# Reshaping a minibinder for a primase/polymerase domain

The starting design is an 89-residue helical minibinder that rests its first and third helices on the N-terminal region of a bifunctional DNA primase/polymerase from Pseudonocardiaceae. Structures and binding effects here are computed, so however plausible, they remain predictions.

Target: MATPTITAAQGGNGPHQEQPLSGLTATAAHYAGWEWLVLRADDRLLLTTNERVSAVELPAAIGAEVQHYLTVRMLAGPVVALPGVPRRWLLLTESADESAPVNLVRLRARGALTHRCGTLVPLPPSRLESGVVTWQVPPSLDGPSLPPFTAVVAAVRAVTETVGLA

Starting design: NEYLEEFNSEFIDSFKGNIAVLQKILKSMMKEAKEEAKKGKNKKEAKKKIKKIKKLMKKLKKVEKKLGKLSEKTVQKKLLKIIRKISKV

The two are predicted to dock like this:
């Protein structure tokens, strides 16, 4: 007989609260096929940013304007939606180049946090305390096509200067 | 220079957070490897994992201690090397 590690209410949690290991393992293998460096930690899949991939984290409202700006210029790439309040997006990019530190500070002042080489960001279908991580814009089936980091910098500047929202 | 100091502090804080996540991952892997060694199946393999995890924990701690002294690029290279080794355990 099992010890009281199982409460009478354990069956009350729906299946969406648990992630099967086969789903996380299969998804991690899919990402690894794109040569993304991904670690699994409990219910999370964590992308390690590196010399090929960075991420720019933005409030969702600003991220949506930035993504639109990139889309009309044929430069849009994958976007991860982070749960929580306020909602935030991760715009995946080619590696942040050797931009002068002032450019990274300028982005930060406009609400954009750059995840440079050697950081960990969650990928779908990670489950955080605040909810499930999803693709706002998934990578193409042929593989991720990432915008240059400088294109995202330009987009953030254009979006935040034009309307004076930043 | 004020904004350069803010920038340096920000990347140090970011790496500290990432190192903490990696330390939790390694601690979880250590717990699993010790359970495998305890159950008797594949004891030799489990003991090899324990040794690898201990080495990685030490390497990660060294990087943590040197965050204020190492350049950003050096920290990036060291963390990537550690992460790639974690992924192979």
């Amino acid at each position: 007989m099992a010890t009281p590690t199982i409460t009478a209410a354990q069956g009350g949690n729906g299946p969406h609260q648990e992630q099967p290991l086969s789903g996380l393992t299969a998804t991690a293998a899919h990402y690894a096929g794109w040569e993304w460096l991904v670690l699994r930690a409990d219910d999370r899949l964590l992308l390690t940013t590196n010399e090929r991939v960075s991420a720019v984290e933005l409030p969702a409202a600003i991220g949506a304007e930035v993504q639109h700006y990139l889309t009309v210029r044929m430069l849009a790439g994958p976007v991860v939606a982070l749960p929580g309040v306020p909602r935030r997006w991760l715009l995946l990019t080619e590696s942040a180049d050797e931009s002068a530190p002032v450019n990274l500070v300028r982005l930060r002042a406009r609400g954009a946090l750059t995840h440079r080489c050697g950081t960990l960001v969650p990928l779908p279908p990670s489950r955080l305390e605040s909810g499930v991580v999803t693709w706002q814009v998934p990578p193409s089936l042929d593989g991720p096509s990432l915008p240059p980091f400088t294109a995202v910098v330009a987009a953030v500047r254009a979006v935040t200067e034009t309307v004076g929202l930043a | 220079n004020e904004y350069l100091e803010e920038f340096n502090s920000e990347f140090i804080d970011s790496f500290k957070g990432n190192i903490a996540v990696l330390q939790k991952i390694l601690k979880s892997m250590m717990k699993e490897a010790k359970e495998e060694a305890k159950k008797g199946k594949n004891k030799k393999e489990a003991k090899k994992k324990i040794k690898k995890i201990k080495k990685l924990m030490k390497k990660l701690k060294k990087v943590e201690k040197k965050l204020g002294k190492l350049s950003e690029k050096t920290v990036q290279k060291k963390l990537l090397k550690i992460i790639r080794k974690i992924s192979k355990v």

On binder helix 1, Y3, F7 and E10 face the target helix bearing V105 and R108, while V21, L22 and I25 cover strand residues L39, A41 and L120. On helix 3, Q76 and L80 meet the target's C117, I83 lies on its strands, and E72 and R84 form salt bridges with its R116 and E51. Every replacement below is in the binder.

1. True or false: L80→E changes predicted binding very little from the starting design. False; it deteriorates sharply. Leucine packs against the target's N50 and C117. Glutamate hydrogen-bonds to N50 but brings negative charge beside E51, which loses its salt bridge with binder R84. Repulsion probably contributes.

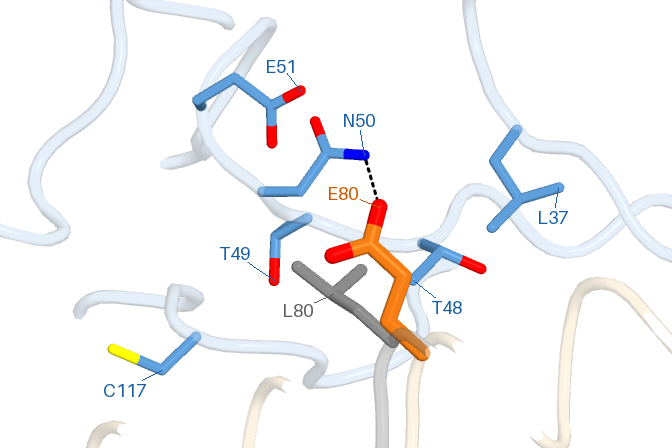
L80→E near target N50, E51 and C117, with the old side chain gray, the new one orange and target residues blue. Here and below, any dashes link polar atoms that lie close in one sampled model; a bond that most other predictions lack is treated as absent in the text.

2. After L4→F, F15→Y and L80→R, does predicted binding go down? Yes, a long way. L4 and F15 only graze the target, whereas L80 packs against it. The variant has no reliably modelled placement, so contacts cannot show which replacement is responsible.

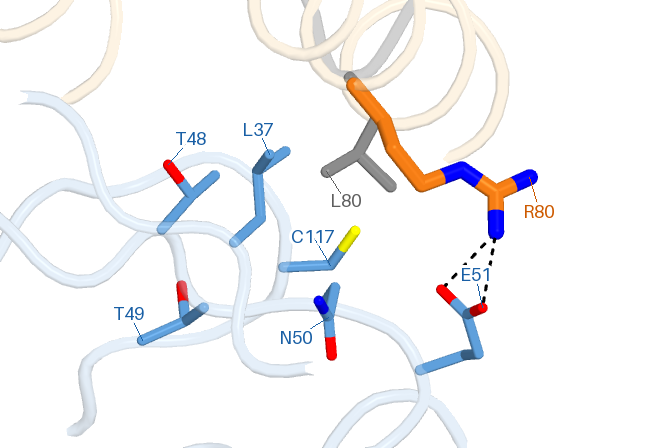
L80→R beside target N50, E51 and C117.

3. If we introduce Y3→W, I25→A and R84→K, is binding expected to fall? Yes, it drops. Tryptophan still meets the target's V105, but alanine no longer reaches L39, and lysine keeps the E51 salt bridge while leaving L37. Thinner hydrophobic coverage may outweigh a new bridge between binder E32 and target R40.

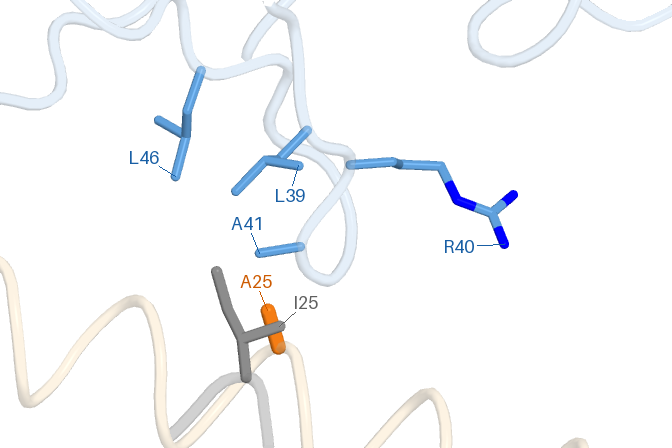
I25→A with target L39, R40, A41 and L46.

4. Do L4→V and E72→R give better predicted affinity than the best design so far? No, poorer. Position 4 stays peripheral, but position 72 swaps a salt bridge with the target's R116 for a like-charge encounter, the likelier cause.

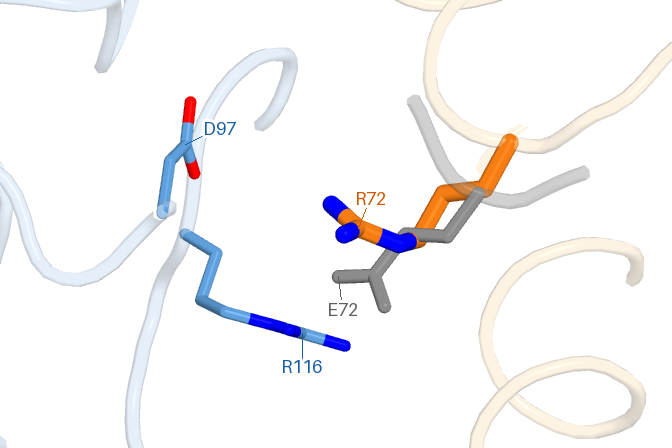
E72→R with target D97 and R116.

5. True or false: E72→D with R84→P leaves modelled binding about the same. False; it deteriorates greatly. Aspartate still pairs with the target's R116, but proline cannot pair with E51, and the binder shifts position. Proline may also distort helix 3.

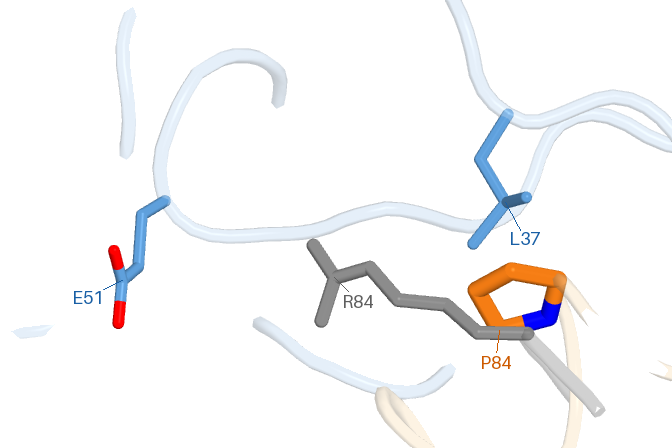
R84→P with target L37 and E51.

6. Does predicted binding decline after F7→N, I25→T and I86→V? Yes, it goes down. Asparagine gives up phenylalanine's packing on the target's L104, V105 and R116, threonine loses L39, and valine only brushes L39. Each shrinks a hydrophobic contact, so the cost may be shared.

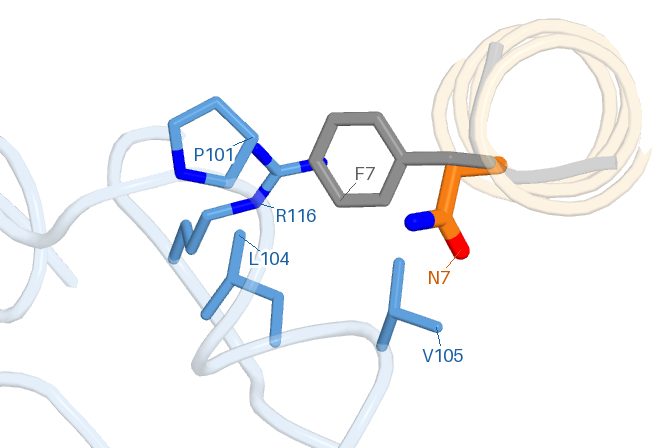
F7→N with target P101, L104, V105 and R116.

7. So if we introduce L22→V and I25→F, is binding predicted to drop? Yes, steeply. The shorter valine nearly loses the target's L120, while phenylalanine keeps L39 but trades A41 for R40. Both are hydrophobic, suggesting that shape matters here too.

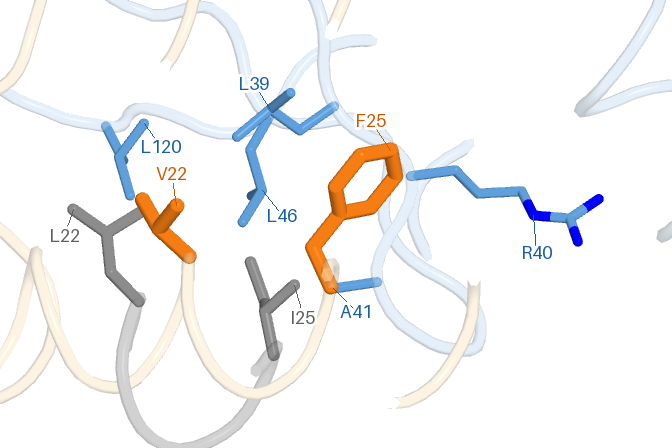
I25→F and L22→V with target L39, R40, A41 and L120.

8. Does I83→Y improve predicted affinity? No, it is poorer. Isoleucine sits on the target's L37, L39 and T48. Tyrosine keeps T48, reaches G118 and L120, and hydrogen-bonds to the G118 backbone, but that apparently cannot repay leaving L37 and L39.

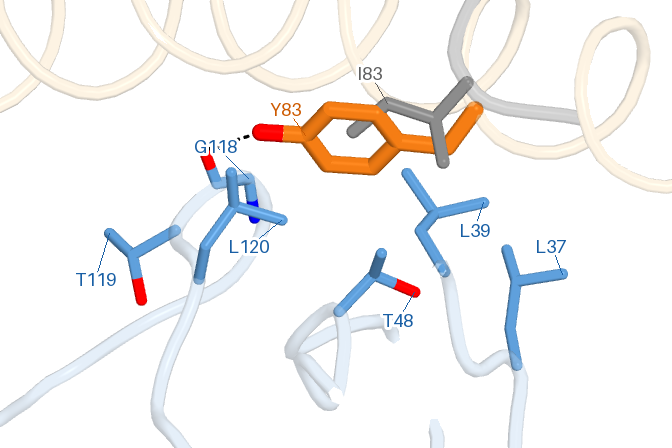
I83→Y among target L37, L39, T48, G118 and L120.

9. True or false: V21→H, L22→I and E72→K hardly alter computed binding. False; it deteriorates. Histidine adds the target's L46 to its L120 contact, but isoleucine largely withdraws from L120 and lysine forfeits the R116 salt bridge. Either loss could matter.

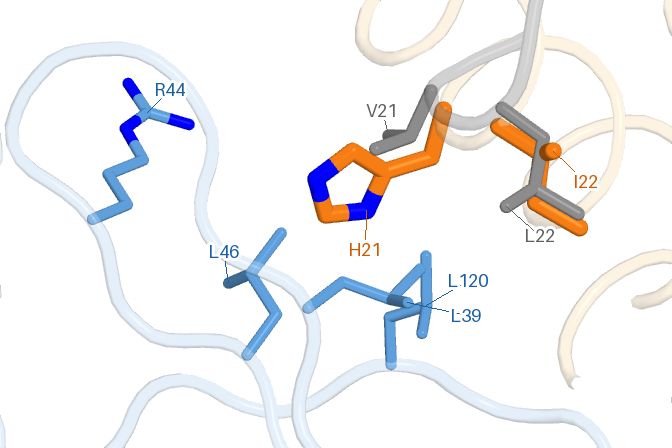
V21→H and L22→I with target L46 and L120.

10. After L4→F, Q76→I and I86→F, is predicted binding lower? Yes, it is. Position 4 has no lasting contact, while positions 76 and 86 still pack on the target's C117 and L39, respectively. The binder shifts, but the contacts offer no clear explanation.

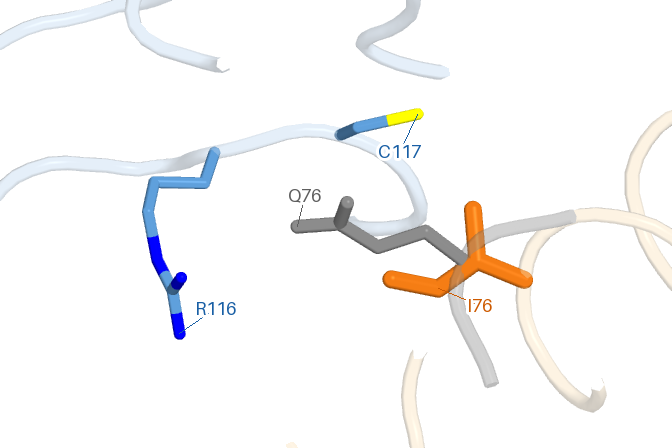
Q76→I beside target R116 and C117.

11. If we introduce E6→D and L79→I, does modelled binding go down? No, it goes up, and both carry forward into the best design so far. Position 6 still makes no stable contact, and position 79 still skims the target's G118. Binder F15 now packs on G118 and T119, while L80 leaves C117, so the benefit may be indirect.

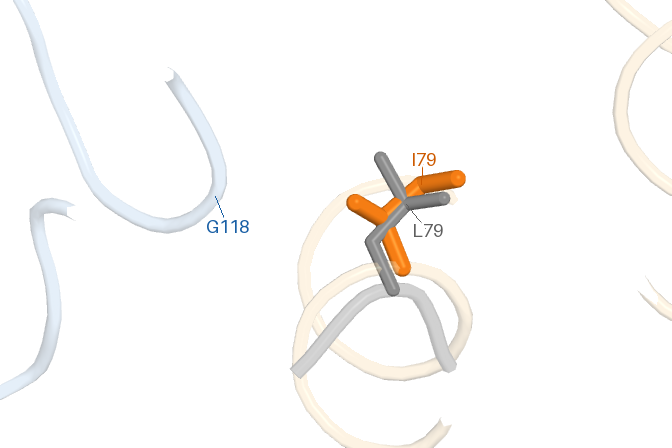
L79→I near target G118.

12. Do E10→Q, F15→Q and L80→N give better predicted affinity than this updated design? No, much poorer. Q10 touches the target's R108 without a salt bridge, Q15 exchanges packing on G118 and T119 for a hydrogen bond to the C117 backbone, and N80 only grazes N50 and its neighbours. Binder Q76 loses its own bond to that backbone. Neutral amides seem poor substitutes for this mix of charge and packing.

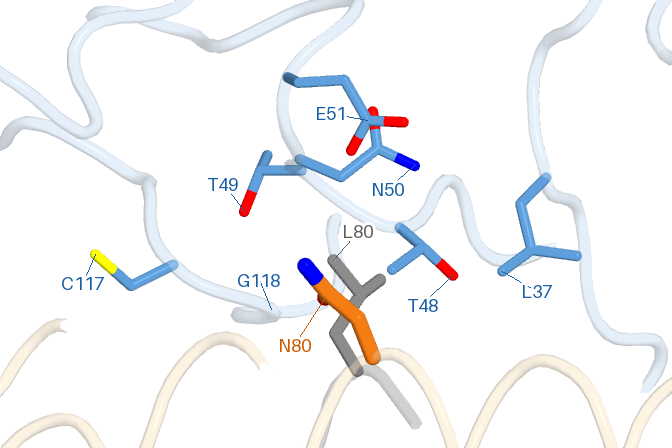
L80→N with target T48, T49, N50, E51 and G118.

13. True or false: Q76→E with L80→I makes little difference to predicted binding. False; it deteriorates. Glutamate gains a salt bridge to the target's R116, but loses the C117 backbone hydrogen bond and approaches the acidic D97. Isoleucine adds C117 and G118 to its N50 contact, though broader contact need not mean better fit.

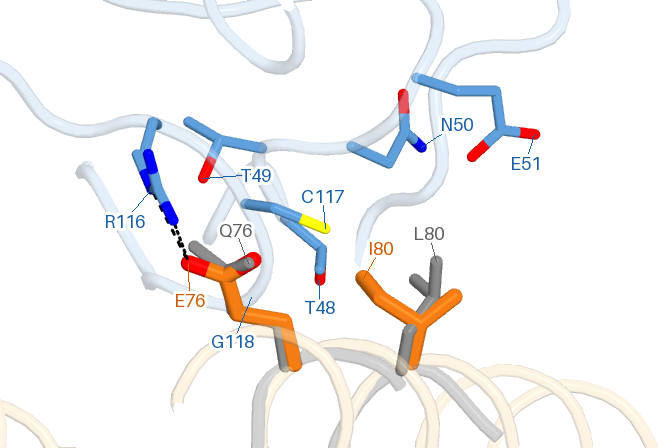
L80→I and Q76→E with target N50, R116, C117 and G118.

14. With E72→D alone, does computed binding go down? Yes, it does. The salt bridge to the target's R116 dwindles to a glancing contact. Aspartate is one carbon shorter, which probably makes the pairing sensitive to its surroundings, since it holds in step 5.

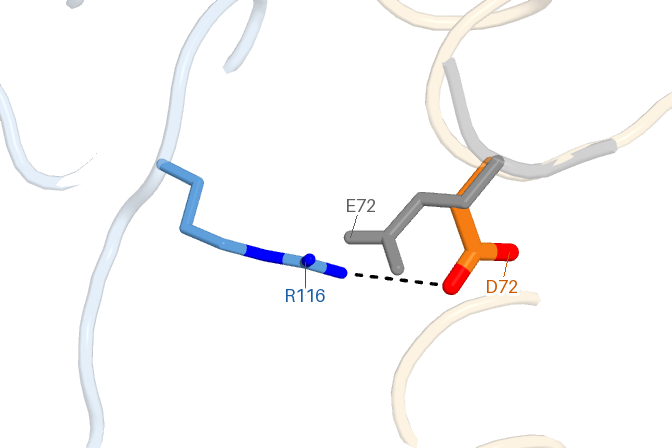
E72→D beside target R116.

15. So if we introduce F7→D, E10→Y and I83→F, is binding expected to fall? Yes, heavily. Aspartate abandons the target's hydrophobic P101, L104 and V105, and tyrosine loses the R108 salt bridge. F83 retains isoleucine's partners and adds V38 and L120, so the helix 1 losses look the likelier cause.

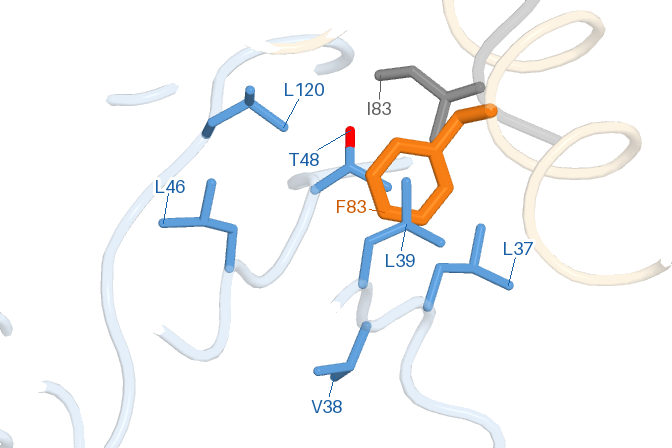
I83→F among target L37, V38, L39, T48 and L120.

16. Does R84→K give better predicted affinity than the best design so far? No, poorer. The salt bridge with the target's E51 disappears, and lysine merely brushes L37. Lysine manages that bridge in step 3, so arginine's longer reach may make it more dependable.

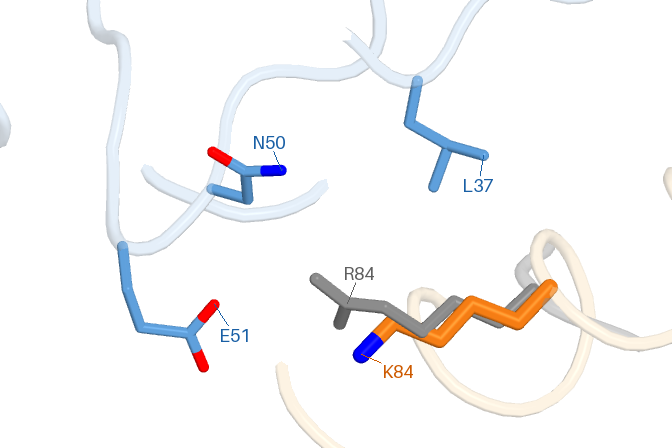
R84→K with target L37, N50 and E51.

17. True or false: S14→E changes modelled binding very little. False; it improves, and the replacement is kept. Serine scarcely reaches the target's T119. Glutamate packs against it and hydrogen-bonds to H115, suggesting that extra length and a polar tip suit this spot.

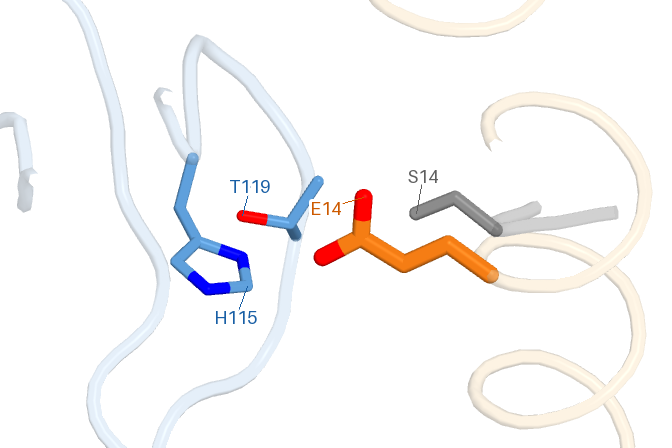
S14→E with target H115 and T119.

18. After F7→L, E10→D and E72→D, does predicted binding go down? No, it goes up, and all three are kept. Leucine preserves packing on the target's L104 and V105 and adds R108. D10 packs on R108 while maintaining the salt bridge, and binder D6 now touches R108 too. D72 pairs with R116. The closer fit around R108 may explain the gain, but no replacement can take sole credit, and E72→D alone does worse in step 14.

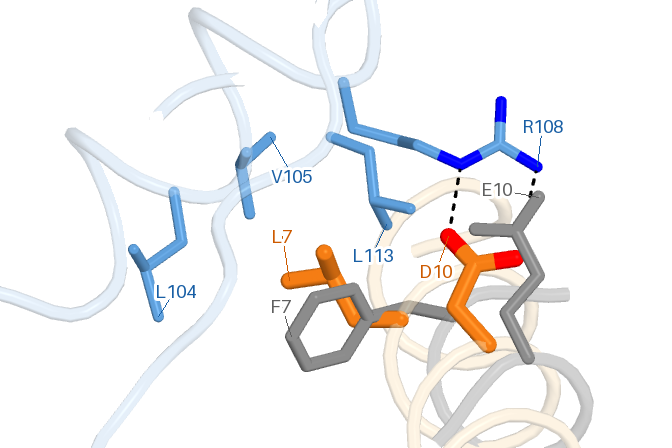
F7→L and E10→D with target L104, V105, R108 and L113.

The best design overall carries E6→D, F7→L, E10→D, S14→E, E72→D and L79→I. It is predicted to bind far better than the start, with a confidently modelled interface.

Final design: NEYLEDLNSDFIDEFKGNIAVLQKILKSMMKEAKEEAKKGKNKKEAKKKIKKIKKLMKKLKKVEKKLGKLSDKTVQKKILKIIRKISKV

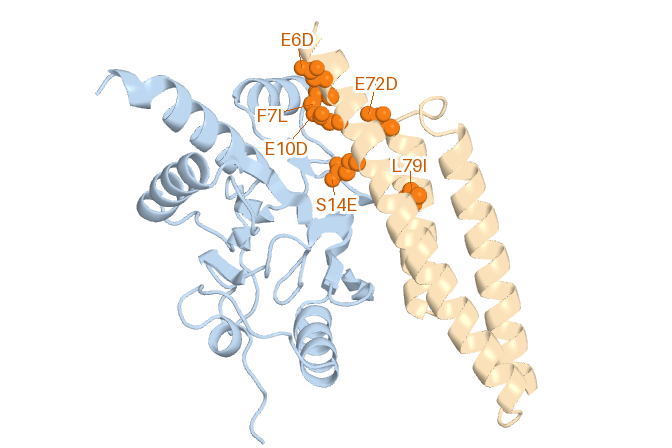
The final complex, with the target pale blue, the binder pale orange and side chains that differ from the start as orange spheres.

For this target, the predictions favor well-fitted hydrophobic packing bordered by matched charges. On binder helix 1, that means a hydrophobic residue at 7 against target L104 and V105, an acid at 10 for R108, and glutamate at 14 for H115 and T119. F15 covers target G118 and T119, while L22 and I25 cover L120, L39 and A41. On helix 3, they favor an acid at 72 that reaches target R116, glutamine at 76 for the C117 backbone, leucine at 80 against N50, isoleucine at 83 over L37, L39 and T48, and arginine at 84 for E51.

Single replacements argue against glutamate at 80, tyrosine at 83 and lysine at 84, and show that aspartate at 72 depends on context. Less directly, the combined replacements disfavor positive charge at 72, small polar residues at 7, loss of the acid at 10, smaller side chains at 22 or 25, and proline at 84.